The target was a DUF2924 domain-containing protein from Alphaproteobacteria, and the sequence used may represent a single domain of it. The binder was a nanobody of 117 residues. Both chains are numbered sequentially, without an antibody numbering scheme.

Target sequence: MRADRDRPITGTRLLREWQGVEQVVTVTADGFEWQGRPYKSLSAIARAITGTRWNGWVFFGLRNHRGRT

Starting nanobody: QVQLQESGGGLVQPGGSLRLSCAASGSISEFGSLGWYRQAPGKQRELVAAIDNGGYTLYADSVKGRFTISRDNAKNTVYLQMNSLKPEDTAVYYCTAGDKDDDDVYWGQGTQVTVSS

Co-folded model of the target and the binder:
Amino acid sequence: MRADRDRPITGTRLLREWQGVEQVVTVTADGFEWQGRPYKSLSAIARAITGTRWNGWVFFGLRNHRGRT
Amino acid sequence: QVQLQESGGGLVQPGGSLRLSCAASGSISEFGSLGWYRQAPGKQRELVAAIDNGGYTLYADSVKGRFTISRDNAKNTVYLQMNSLKPEDTAVYYCTAGDKDDDDVYWGQGTQVTVSS
Repeated sequence: MRADRDRPITGTRLLREWQGVEQVVTVTADGFEWQGRPYKSLSAIARAITGTRWNGWVFFGLRNHRGRT
Repeated sequence: QVQLQESGGGLVQPGGSLRLSCAASGSISEFGSLGWYRQAPGKQRELVAAIDNGGYTLYADSVKGRFTISRDNAKNTVYLQMNSLKPEDTAVYYCTAGDKDDDDVYWGQGTQVTVSS
């Protein structure tokens, strides 16, 4: 079922502690920014942070998830 | 399409334990993340626990030390072991699977967990 969810609004800061280091992502008009660099998806950022293919929406714990069931 | 089916919910007394299971219709090794969210009445859905394909885990602060997420790729199943349950853990628990390449997430129908005496 598709949930009633919205992309986080521009300017929102997404936080996740990973291996003792707090990671911060800023939502931008065209995507996301991490460490001053633009990214098209949260999953690309999560991969850059962890070195594995985490799903970025799950990695950052976003509350209004898009679901397909 | 992947389908996710939760089981193991129920009524339990405070301090008790439950183990939730989530069976997937496809191979869970093809997802970047598996997890559990919960939603209590009148509240927003929140991430409870997540595990990646390599076995790294994340937990909400409220459940650390009490809940354990695990996966069994051979059975296409993800588990949530819930110990030391509190009334505040009462919620519908949803299994989730996140795509490894994009931000798409799939989730199941939910299973009710009620912690009450």

The site on the target comprised a strand carrying Arg16 and Trp18, a loop running from Thr52 to Asn55, helical residues including Ser43, Trp57, Val58 and Phe59, and a further loop around Leu62. A script chose the mutations, applying each set to the running best. All structures and outcomes were computed, and none was confirmed by experiment.

The first step combined Y56H, D99Q and V105A. The nanobody's Tyr56 lay against target Trp18, its Asp99 backbone was hydrogen-bonded to target Asn55, and its Val105 rested on target Trp57 and Val58. The predicted hold on the target was neither tighter nor looser, and the starting design stayed. His56 and Gln99 preserved the old contacts, while Ala105 met target His65 and formed backbone hydrogen bonds with target Arg66 and Arg68, perhaps offsetting the lost hydrophobic contact.

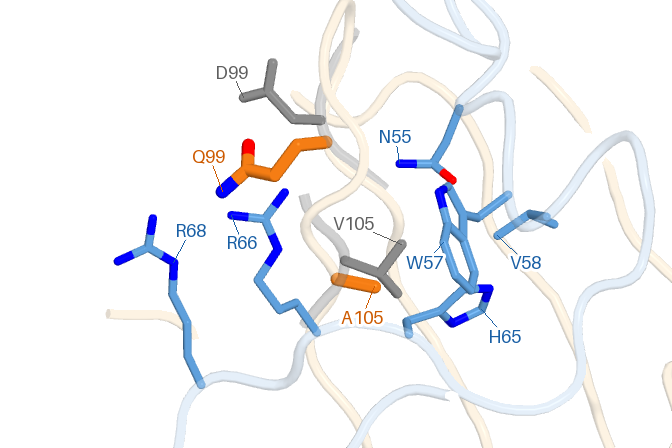
V105A and D99Q near target Asn55, Trp57, Val58 and His65, with old side chains in gray, new ones in orange and target residues in blue. Throughout, dashed lines are the polar contacts of just the one model drawn; the text follows the consensus of the predictions, so the two can differ.

G32L, S33A and Y56G came next. Gly32 grazed target residues 53 to 55, Ser33 touched target Trp54, Asn55 and Val58 and hydrogen-bonded to the Asn55 backbone, and Tyr56 covered target Trp18. Predicted binding went down. The complex could not be modelled reliably, and the loss of a hydroxyl, the loss of an aromatic ring or the added bulk could each have been responsible.

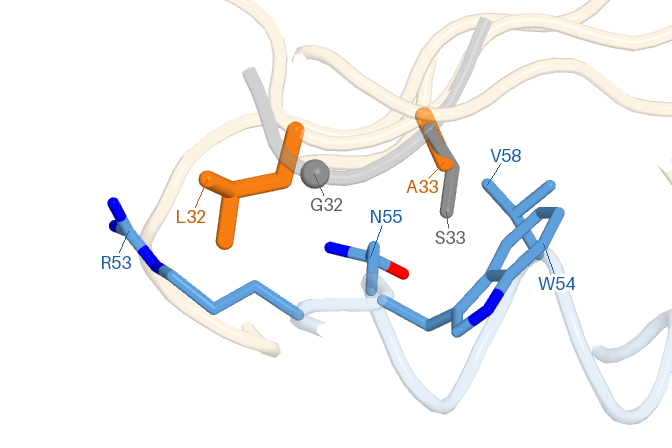
S33A and G32L beside target Arg53, Trp54, Asn55 and Val58.

G98L replaced a CDR3 glycine that only brushed target Asn55. Relative to the running best, it was predicted to be detrimental to binding. No dependable placement emerged, suggesting that the position lacked room for a side chain or needed the backbone freedom of glycine.

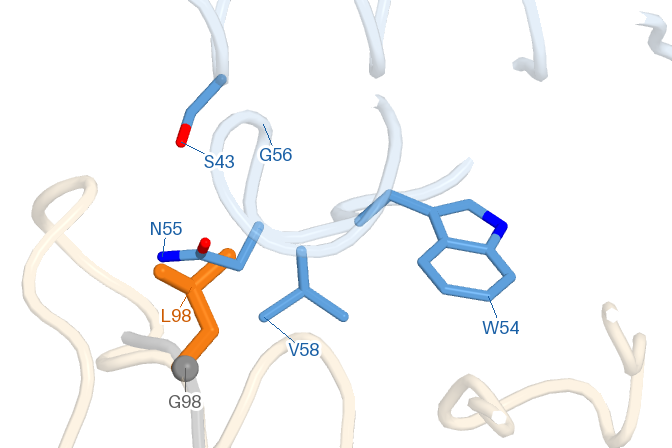
G98L laid onto the earlier design's pose, near target Trp54, Asn55 and Val58.

D104E lengthened an aspartate that formed a salt bridge with target Arg68 and a backbone hydrogen bond with target Asn55. The computed verdict was that it was inconsequential, and it was not kept. Glu104 retained the backbone bond and lay against target Arg2 instead, so the salt bridge was probably dispensable.

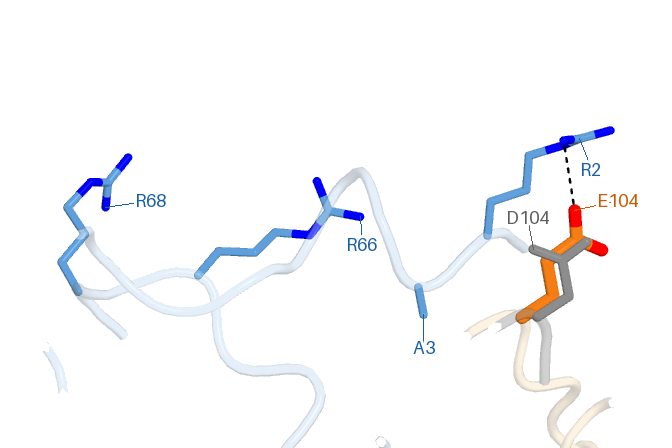
D104E with target Arg2, Arg66 and Arg68.

G98S placed a small polar side chain at the glycine bordering target Asn55. The predicted hold was looser, and the binding geometry was uncertain. Since serine fared poorly as leucine had, even a small side chain seemed unwelcome here.

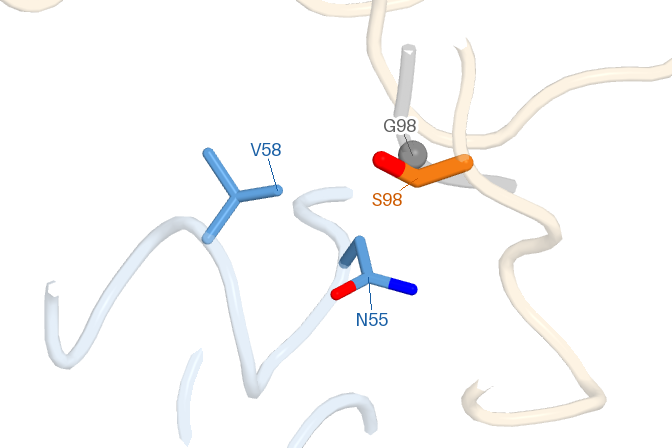
G98S next to target Asn55 and Val58.

L58W altered a CDR2 leucine that sat among target Arg16, Trp18, Trp54 and Phe59. Binding was predicted to fall, and no trustworthy complex was obtained. The indole was plausibly too large for a recess already lined with aromatic rings.

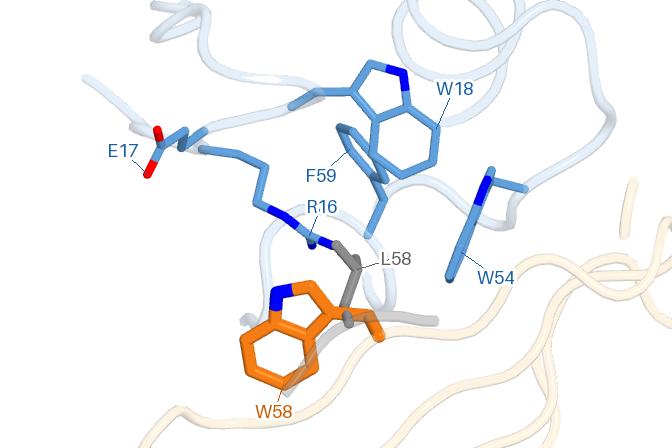
L58W among target Arg16, Trp18, Trp54 and Phe59.

V105N put an amide in place of the valine resting on target Trp57 and Val58. It was predicted to be neutral for binding and was set aside. Asn105 hydrogen-bonded to target Asn55, which may have compensated for the nonpolar contact it gave up.

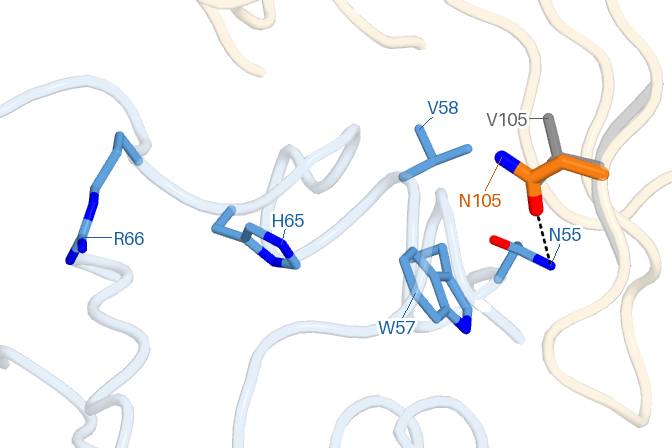
V105N near target Asn55, Trp57 and Val58.

D52N removed the charge from an aspartate that hydrogen-bonded to target Thr52 and Trp54 and leaned on the latter. The computed verdict was beneficial, and the variant became the running best. Asn52 stayed against Trp54 but now bonded to the backbone of target Arg53, while the nanobody's Tyr56 reached target Thr52. An amide can donate hydrogen bonds and costs less to bury than a carboxylate, which probably suited this loop.

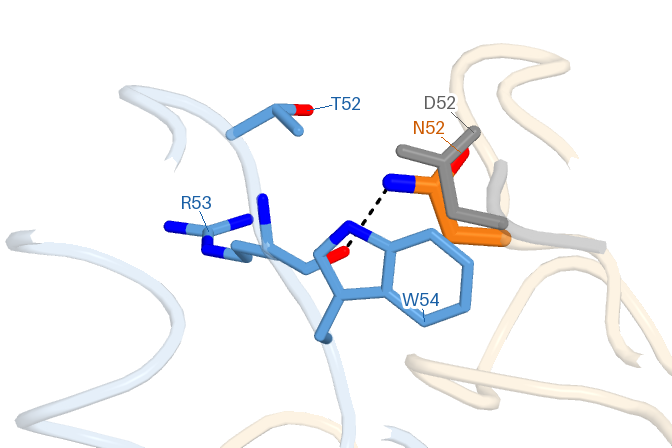
D52N with target Thr52, Arg53 and Trp54.

The following step joined Y56Q, D104A and V105I. Tyr56 touched target Trp18 and Thr52, the Asp104 backbone bonded to target Asn55, and Val105 met target Trp57, Val58 and His65. The predicted hold was tighter, and all three were carried forward. Gln56 kept the tyrosine's contacts and added hydrogen bonds to target Thr52 and Trp54, Ala104 preserved the backbone bond, and Ile105 settled on target Val58. The nanobody's Asn52 also gained a bond to target Thr52. The richer polar network was a plausible cause, although this step could not apportion credit.

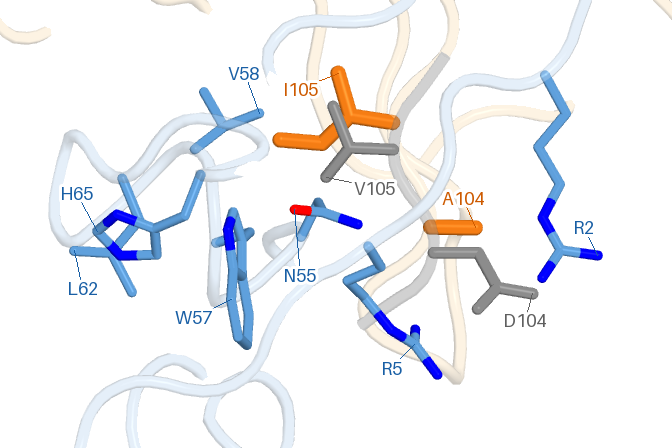
V105I and D104A near target Asn55, Trp57, Val58 and His65.

S33W, A50M and I51R were then made together. Ser33 contacted target Asn55 and Val58, Ala50 lay against target Trp54, and Ile51 skirted the same ring. Predicted binding dropped sharply, with no credible arrangement of the two chains. Three larger side chains probably overfilled the space around Trp54 and Asn55, though none could be singled out.

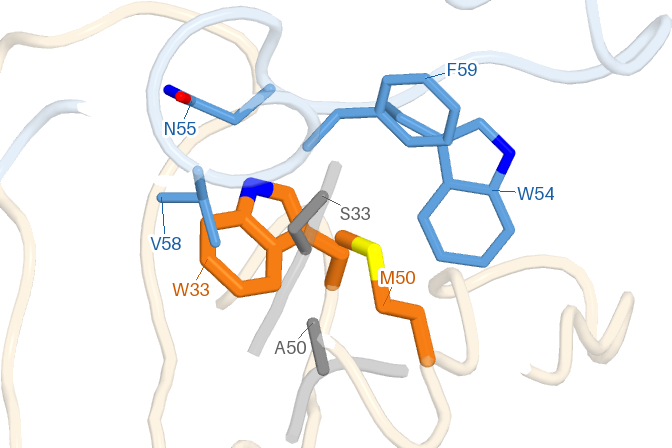
S33W and A50M facing target Trp54, Asn55, Val58 and Phe59.

D99G removed the side chain of a residue that bonded to target Asn55 only through its backbone. It was predicted to benefit binding and was retained. Gly99 kept that bond, the backbone of nearby Asp101 gained bonds to target Asn55 and Gly56, and Gln56 reached the backbone of target Thr50, although some other contacts lapsed. Because glutamine at position 99 had brought no gain in the first step, albeit alongside other mutations, flexibility seemed a likelier explanation than loss of charge.

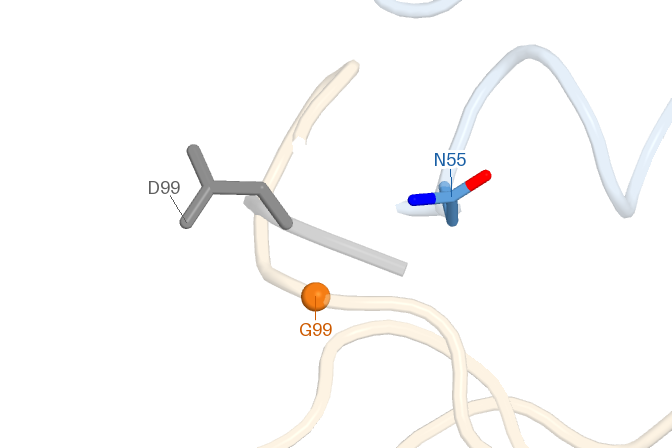
D99G beside target Asn55.

N52H, L58H and G98S formed the next step. Asn52 engaged target Thr52, Arg53 and Trp54, Leu58 filled the recess between target Trp18 and Phe59, and Gly98 lay just within reach of target Asn55 and Val58. The computed verdict was strongly detrimental, and the complex could not be placed with confidence. G98S had already been unfavorable alone, and the histidines may have further disturbed the polar network and the recess.

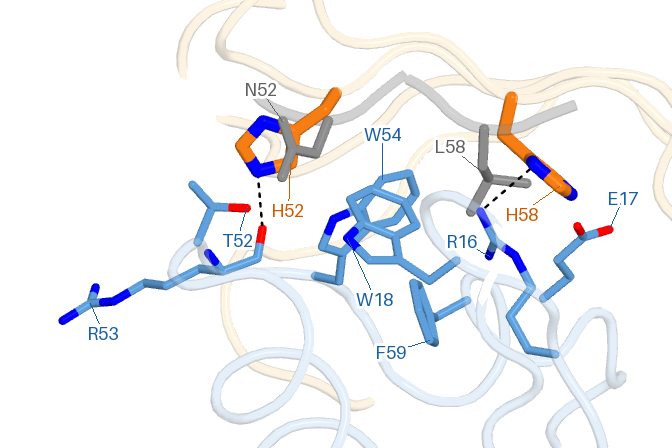
L58H and N52H among target Trp18, Thr52, Arg53, Trp54 and Phe59.

T57M changed a threonine that made only glancing contact with target Trp18 and Trp54. The predicted hold was essentially unchanged, and the threonine stayed. Met57 was equally peripheral, suggesting that this side chain contributed little to the interface.

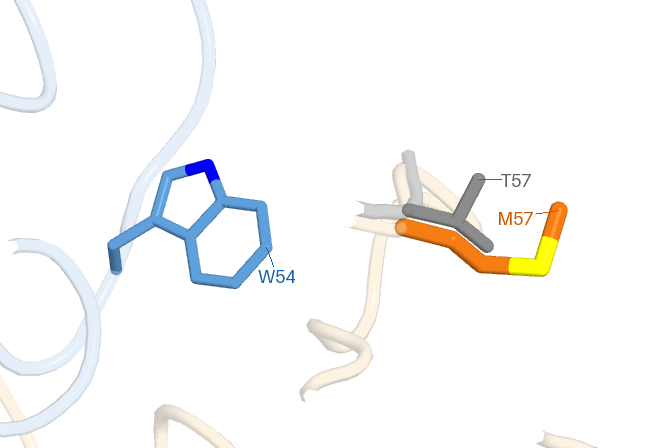
T57M near target Trp54.

I51Q, Y59Q and D101W were introduced together. Ile51 grazed target Trp54, Tyr59 had no persistent partner, and the Asp101 backbone bonded to target Asn55 and Gly56. Binding was predicted to decline. The glutamines made no new contacts, whereas Trp101 lay against target Arg53 without the former backbone bonds, and the neighboring Asp102 lost hold of target Ser43. A rearranged CDR3 may have been the cause, but effects of the glutamines on the nanobody's fold could not be excluded.

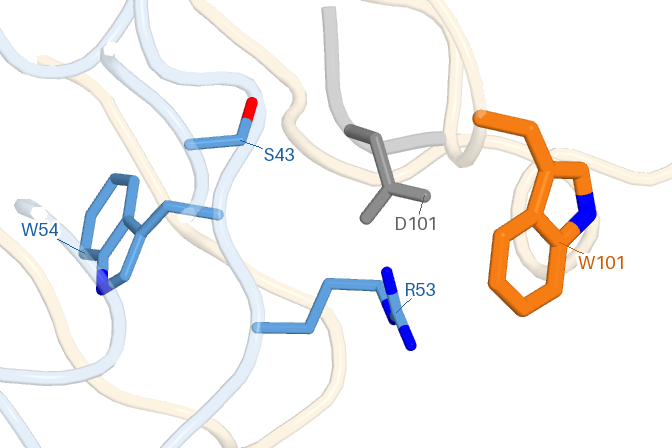
D101W with target Ser43, Arg53 and Trp54.

I105V restored the original valine in place of an isoleucine that now touched target Trp57 and Val58. Relative to the running best, it was predicted to be detrimental. Val105 met target Val58 and His65 but no longer Trp57. This reversal isolated one mutation from the earlier trio and suggested that the extra carbon helped, at least in this background.

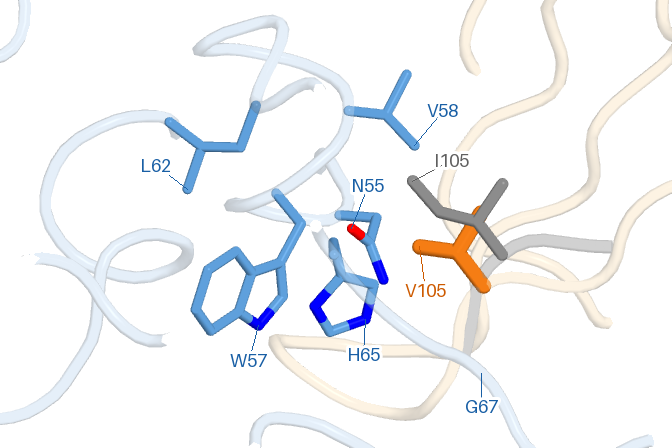
I105V near target Trp57, Val58 and His65.

I105T exchanged the same isoleucine, on target Trp57 and Val58, for a smaller polar residue. The computed verdict was detrimental. Thr105 only skimmed these residues and their neighbors. Alanine and asparagine had been tolerated here in the starting design, so the preference for a larger hydrophobic group may have depended on the intervening mutations.

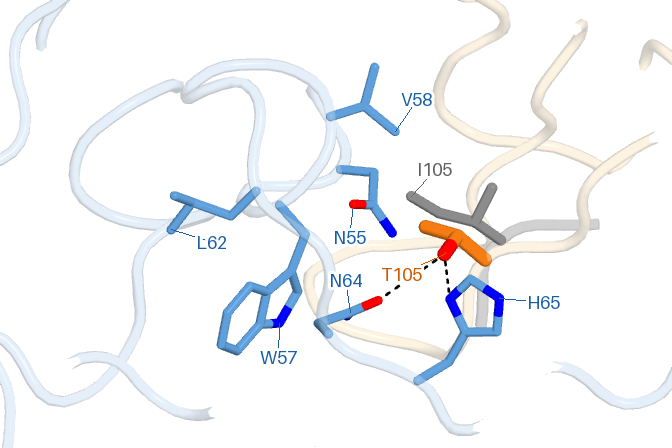
I105T near target Asn55, Trp57, Val58 and His65.

L58I moved the branch point of the side chain lodged among target Arg16, Trp18, Trp54 and Phe59. The predicted hold was tighter, and the mutation was kept. Ile58 had the same partners, so the contacts did not explain the gain. A closer fit, or the preference of β-branched residues for strands, may have contributed.

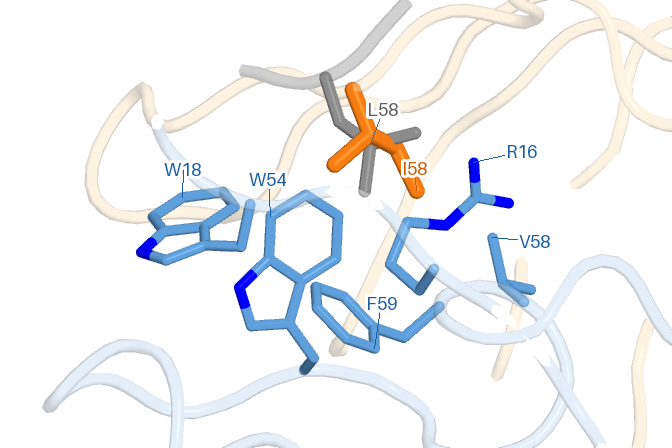
L58I among target Arg16, Trp18, Trp54 and Phe59.

S33R replaced the serine that touched target Val58 and bonded to the backbone of target Asn55. Predicted binding fell steeply, and no reliable complex was found. A long cationic side chain probably could neither fit nor reproduce the short hydrogen bond, in keeping with the poor showing of the combinations that had put alanine or tryptophan here.

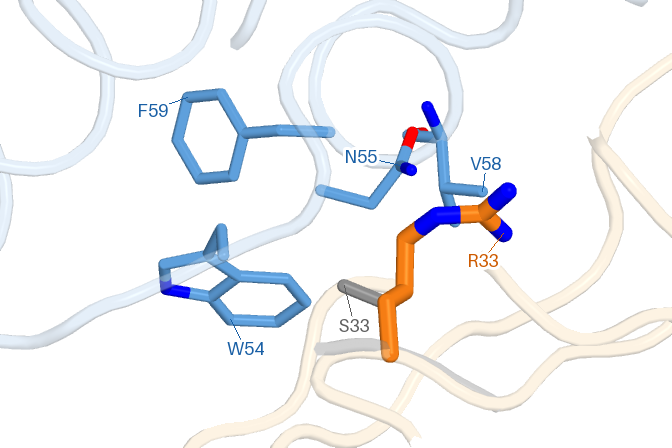
S33R laid onto the earlier design's pose, against target Trp54, Asn55, Val58 and Phe59.

The best design overall carried D52N, Y56Q, L58I, D99G, D104A and V105I. Its interface was modelled with confidence, and it was predicted to bind far better than the starting nanobody.

Final nanobody: QVQLQESGGGLVQPGGSLRLSCAASGSISEFGSLGWYRQAPGKQRELVAAINNGGQTIYADSVKGRFTISRDNAKNTVYLQMNSLKPEDTAVYYCTAGGKDDDAIYWGQGTQVTVSS

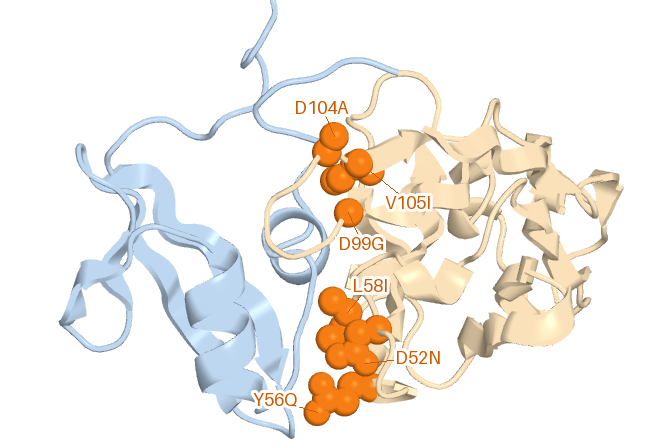
The final complex, with the target in pale blue, the binder in pale orange and the side chains that differ from the start as orange spheres.

Taken together, the predictions favored a binder that met the target's Thr52 to Asn55 loop with hydrogen bonds and the flanking surfaces with moderately sized aliphatic groups. On the nanobody, this meant serine at 33 against target Asn55 and an uncharged amide at 52 beside target Trp54, with the support for glutamine at 56 coming only from a combined step. Isoleucine was preferred at 58, in the target's aromatic recess, and at 105, over target Val58. Glycines at 98 and 99 suited a CDR3 that gripped target Asn55 through its backbone, with Asp101 pairing with target Arg53 and Asp102 bonding to target Ser41 and Ser43. Nanobody positions 57 and 104 appeared permissive. The predictions disfavored either side chain tried at 98, bulk at 33 or 58, and shortening the isoleucine at 105 once the surrounding interface had been remodelled.